# Reading side-chain swaps in a minibinder against a peroxiredoxin

The target is a peroxiredoxin from Halomicrobium, a member of a family of enzymes that reduce peroxides. The site spans helices, strands and loops, with aromatic and aliphatic patches set among charged side chains. All structures and binding effects described here are computed predictions, and none is an experimental finding.

Target sequence: MLDAGDPAPDFDLPRPLADGDETYRLSAAAHEAPVVVAFLGADESGTALLRDLAAVDWSRSIDRLSVLGVGIADLDTVEALATDLDLPFPLLADPNAFFAERYDALAETPDGWRPRRALFVVDRSCRFQFAWRAEDPAADPPIDDVLGALESI

Starting minibinder, 88 residues: MSEELRLELDPNGRYVLRKIEGEEKKEKYEIVVEKDEEGNYIARFIHRNATPELAEEYFETFLRVMERLMKQLGLENKWRAEFEFVDD

Each mutant is made from the running best and compared with it. Target residues are always identified as such, and all others belong to the binder.

## The binder's helix and sheet

H47V, in the fourth strand, is predicted to be neutral. Neither histidine nor valine makes a lasting contact with the target, which probably explains why the swap matters so little despite some shifts elsewhere. The starting design remains the running best.

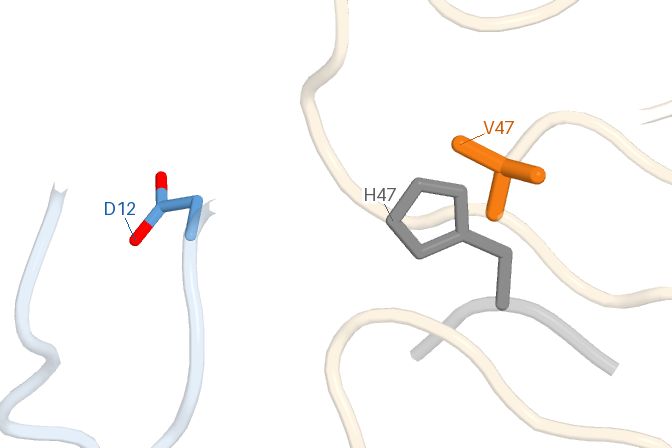
H47V with target Asp12, showing the old side chain in gray, the new one in orange and the target in blue. The close-ups each come from a single predicted structure, whose polar contacts are dashed; only those that persist from model to model count as bonds in the text.

R68W, in the helix, is computed to be unfavorable. Arg68 forms a salt bridge with target Glu101 and lies against target Trp113. Tryptophan offers packing surface but no positive charge, so the loss of that pairing is a plausible cause. The mutant cannot be placed reliably on the target, leaving its own contacts unknown.

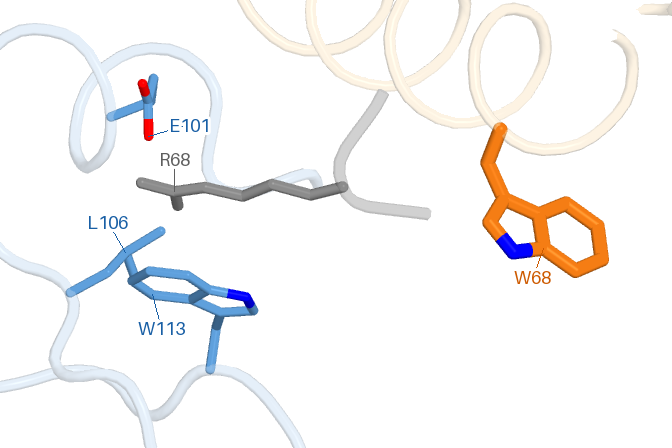
R68W laid onto the earlier design's pose, with target Glu101, Leu106 and Trp113.

With L9I/T61D, predicted binding is much weaker. Leu9, in the first strand, makes a backbone hydrogen bond to target Pro95 and touches target Ala97 and Pro115. Thr61, in the helix, rests on target Phe98, Glu101 and Arg102. Aspartate could put an unwelcome negative charge near the ring and the glutamate, while isoleucine branches closer to the backbone than leucine. The mutant's placement is uncertain, and neither swap can be blamed alone.

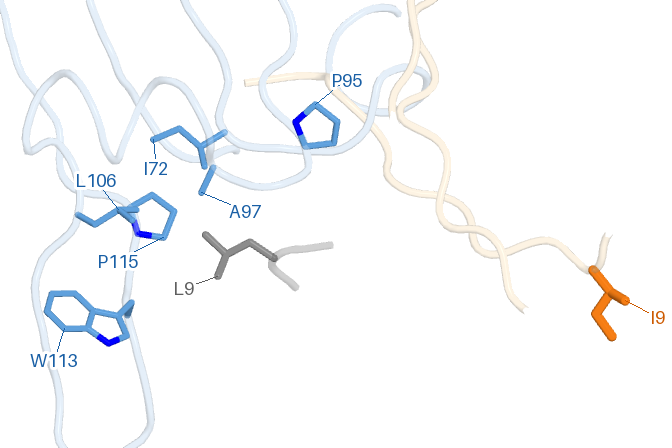
L9I overlaid on the earlier pose, with target residues including Pro95, Ala97 and Pro115.

Y29R/Y58K comes out behind in the prediction. Tyr29, in the third strand, contacts target Asp12, Leu13 and Phe99 and hydrogen-bonds to the backbone of that aspartate. Tyr58, in the helix, covers target Phe98, Phe99 and Arg102. No dependable complex emerges, but two flexible cations seem poor substitutes for rings on an aromatic patch bordered by arginine.

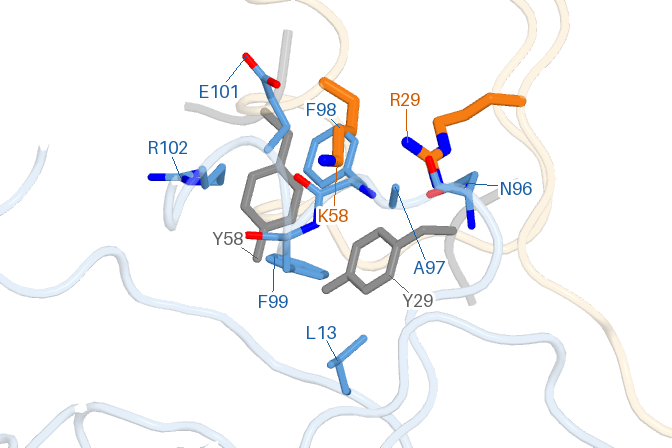
Y29R/Y58K overlaid on the earlier pose, with target residues including Leu13, Phe98, Phe99 and Arg102.

N12D/E57R is predicted to be deleterious. Asn12, in a loop, hydrogen-bonds through its backbone to target Arg114, and Glu57, in the helix, pairs with target Arg102. Reversing the charge at position 57 could turn attraction into repulsion, although the swaps come together and the new geometry is unresolved.

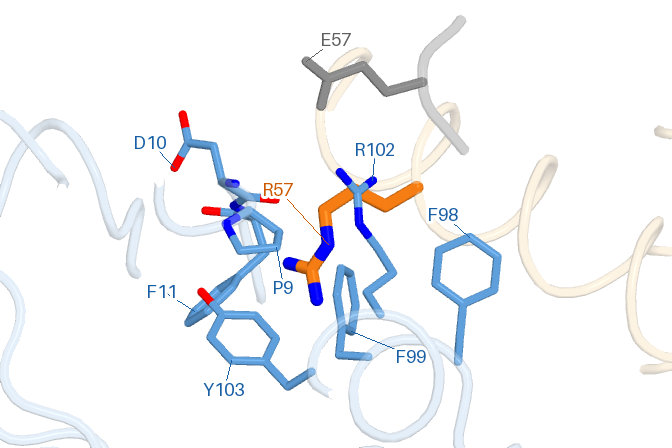
E57R overlaid on the earlier pose, with target residues including Phe99, Arg102 and Tyr103.

Y29K reduces predicted binding. This single swap yields no trustworthy pose, but it isolates position 29. Like arginine, lysine lacks the flat ring that meets target Leu13 and Phe99, suggesting that tyrosine's shape suits this spot better than a positive charge does, even beside target Asp12.

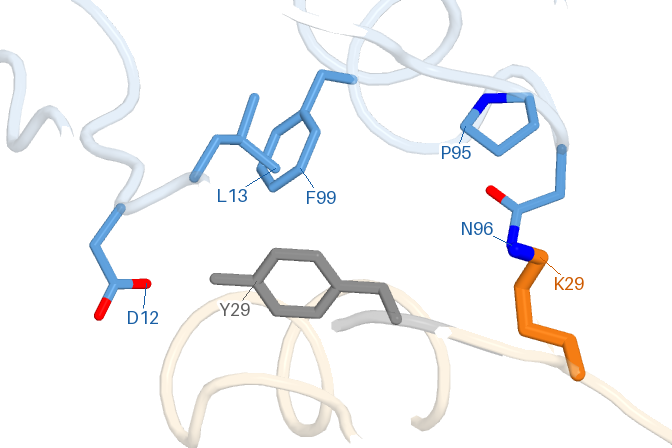
Y29K overlaid on the earlier pose, with target Asp12, Leu13, Pro95, Asn96 and Phe99.

Y58I is computed to be favorable and becomes the running best. Isoleucine keeps the contacts with target Phe98 and Phe99 while giving up target Arg102. Tyr29, Ile31 and Phe62 now also reach target Phe98, though Arg68 loses its salt bridge. The smaller hydrophobic side chain may let its neighbors close around the ring.

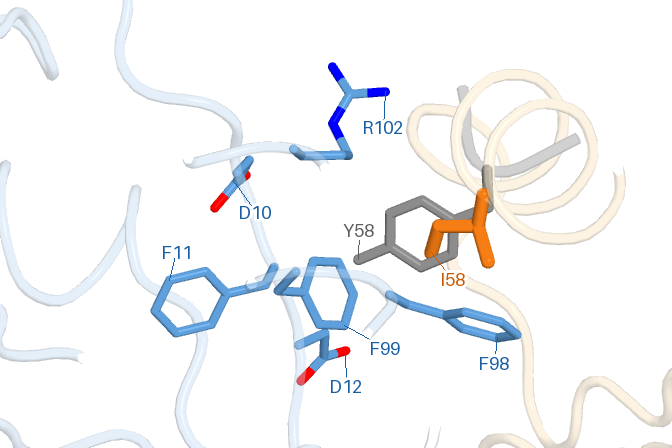
Y58I with target residues including Phe98, Phe99 and Arg102.

## The loop around position 28 and the neighboring strands

K28H comes out behind the running best in the prediction. Lys28, in a loop, lies against target Asp12 and Pro14, whereas histidine keeps only the proline contact. Thr51 also loses its hydrogen bond to target Asp12, although Tyr29 gains one. A shorter, mostly uncharged side chain probably serves this acidic spot less well.

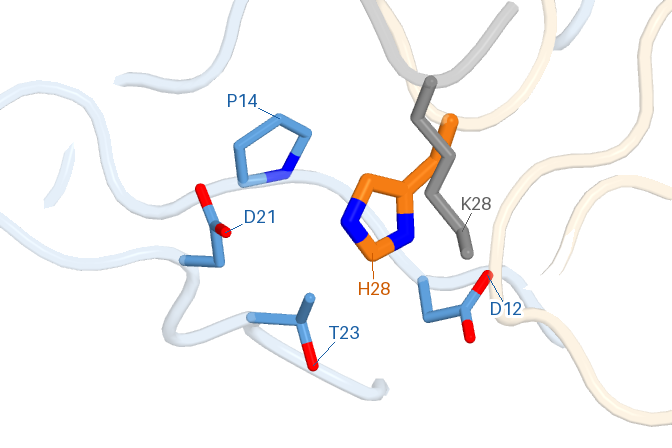
K28H with target Asp12, Pro14, Asp21 and Thr23.

For K28R/Q72K, predicted binding is greatly reduced. Arginine preserves the positive charge near target Asp12, and Gln72, in the helix, only grazes target Asp111, Gly112 and Trp113. The old contacts do not explain so large a loss, and the mutant has no reliable pose from which to read new ones.

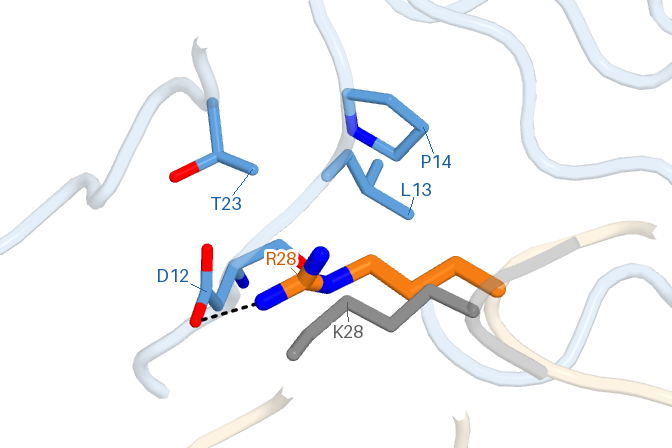
K28R with target Asp12, Leu13, Pro14 and Thr23.

L7T, in the first strand, is predicted to be strongly deleterious. Leu7 only brushes target Asn96, and how the mutant would sit is unclear. Direct contact offers little explanation, but a smaller, polar side chain might weaken the binder's own hydrophobic packing.

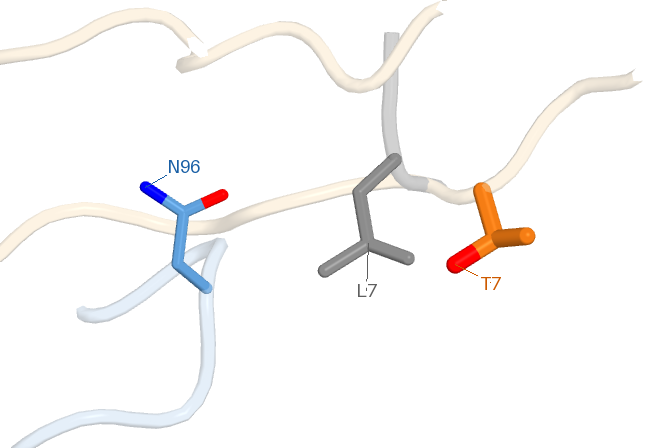
L7T overlaid on the earlier pose, with target Asn96.

L9V/E27W comes out far ahead in the prediction, and both swaps join Y58I in the running best. Where Leu9 rests on target Pro115, Val9 contacts target Ile72, Ala73 and Asn96 and makes backbone-to-backbone hydrogen bonds with target Asp74 and Pro95. In the loop, Glu27 scarcely reaches target Leu75 and Pro95, while Trp27 settles against both. The broad indole plausibly covers this nonpolar patch as the shorter valine lets the strand approach, but this comparison cannot divide the credit.

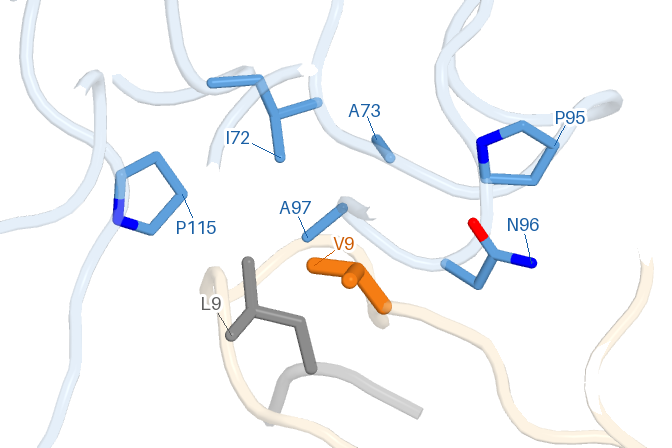
L9V with target residues including Ile72, Ala73, Pro95 and Asn96.

E8D, in the first strand, is computed to be highly unfavorable. Glu8 makes only glancing contact with target Asp74, Pro95 and Asn96, whereas Asp8 sits against target Asp74. The shorter side chain may have less freedom to steer its charge away from another acid.

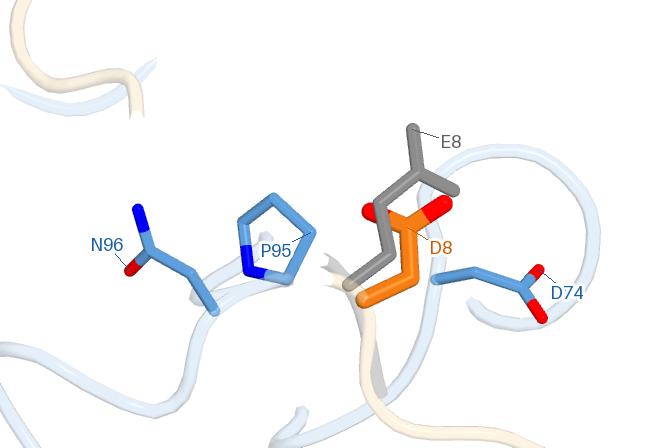
E8D with target Asp74, Pro95 and Asn96.

Predicted binding is much weaker with E30A, in the third strand. Glutamate and alanine both merely skim target Asn96. Glu8 moves close to the like charge of target Asp74, but the contacts give no clear account of a loss this size.

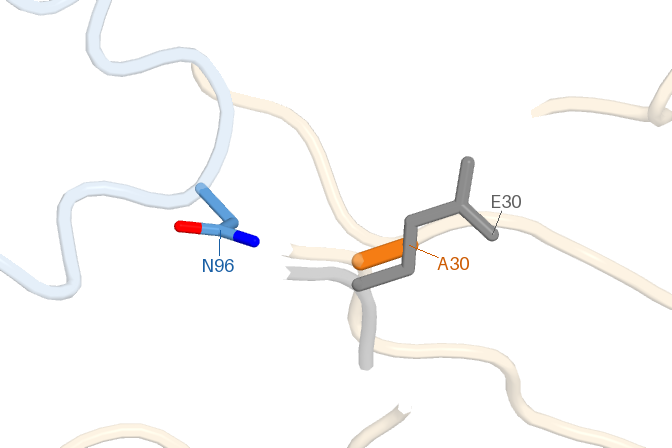
E30A with target Asn96.

W27E, which restores the starting loop residue, is predicted to be strongly deleterious. Packing against target Leu75 and Pro95 dwindles to a faint touch on the leucine. Val9 also loses its contact with target Ala73 and its backbone bond to target Asp74. This reversal isolates Trp27 as a major contributor when Val9 is present, and suggests that the ring also helps seat the first strand.

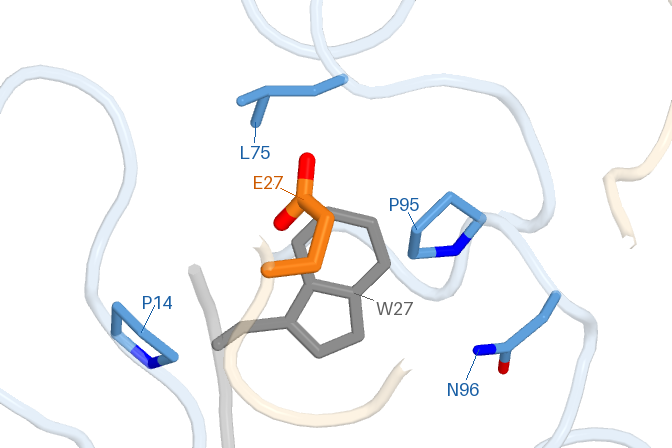
W27E with target Pro14, Leu75, Pro95 and Asn96.

E8H comes out far behind in the prediction. Like glutamate, histidine only grazes target Asp74 and Pro95. Elsewhere, Val9 loses target Ala73 and Phe62 gains target Phe98. These small changes leave the result unexplained, but removing a negative charge near an acid is evidently no guarantee of a predicted gain.

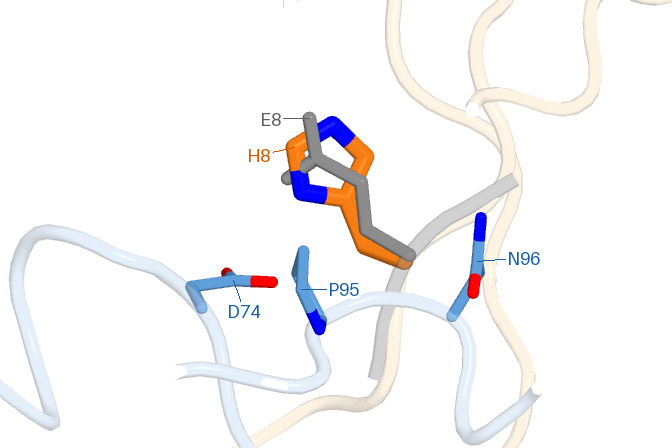
E8H with target Asp74, Pro95 and Asn96.

## The target's phenylalanine pair and Asp74 loop

I58Y, which returns tyrosine to the helix, improves predicted binding and is carried into the running best. In this background Ile58 contacts only target Phe98, while tyrosine spans target Phe98, Phe99 and Arg102. Lys25 also gains contact with target Leu75, and Glu8 with target Asp74. The opposite swap is favorable before L9V/E27W, so that pair may shift the binder enough to change which side chain fits. A position can be worth revisiting after changes elsewhere.

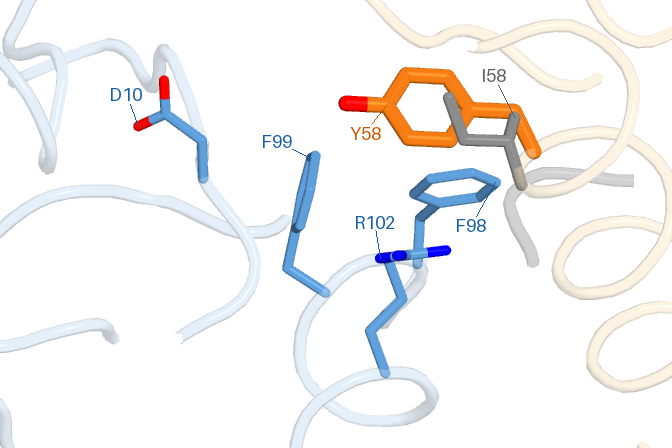
I58Y with target Asp10, Phe98, Phe99 and Arg102.

E8D, now made alongside Tyr58, is computed to be unfavorable, so Glu8 stays. Both side chains lie against target Asp74, yet only glutamate brings its charge close to it. Simple repulsion therefore cannot explain the preference. Taken with the other swaps here, this suggests that glutamate's combination of length and charge matters in a way the contacts do not reveal.

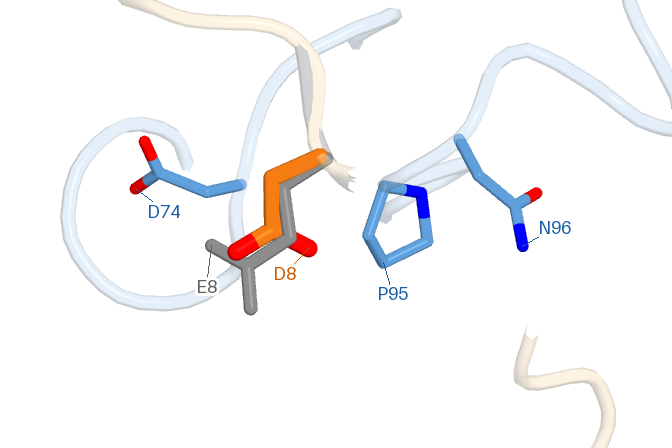
E8D shown beside target Asp74, Pro95 and Asn96.

## The interface as a whole

The best design overall is the starting minibinder with L9V/E27W, since position 58 has returned to tyrosine. Its predicted binding is much stronger than that of the start, and its interface is modelled with confidence.

Final sequence: MSEELRLEVDPNGRYVLRKIEGEEKKWKYEIVVEKDEEGNYIARFIHRNATPELAEEYFETFLRVMERLMKQLGLENKWRAEFEFVDD

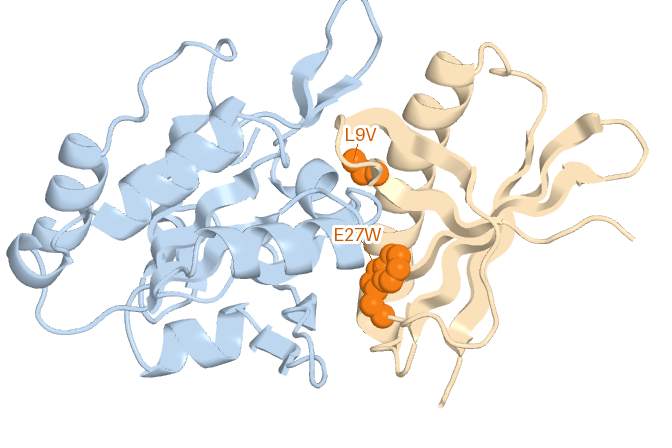
The whole final complex, with the target in pale blue, the binder in pale orange and the changed side chains, Val9 and Trp27, as orange spheres.

The predictions favor a large aromatic side chain at position 27, where tryptophan covers target Pro14, Leu75, Pro95 and Asn96. Alongside it, compact Val9 meets target Ile72 and Ala73 while its backbone bonds to target Asp74 and Pro95, although valine's separate contribution is not established.

Around target Phe98 and Phe99, they favor the largely aromatic cover of Tyr29, Phe45 and Tyr58, with small, uncharged Thr61 beside it. Position 58 accepts tyrosine or isoleucine, depending on the rest of the interface. Complementary charges surround these patches: Lys25 pairs with target Asp21 and Glu79, Lys28 with target Asp12, Glu57 with target Arg102, and Arg64 and Arg68 with target Glu101.

The predictions argue against placing new charges over the phenylalanine pair, putting glutamate at position 27, or giving up the charged partners at the rim. They also favor keeping Leu7, Glu8 and Glu30, where swaps are computed to be costly despite only light contact with the target.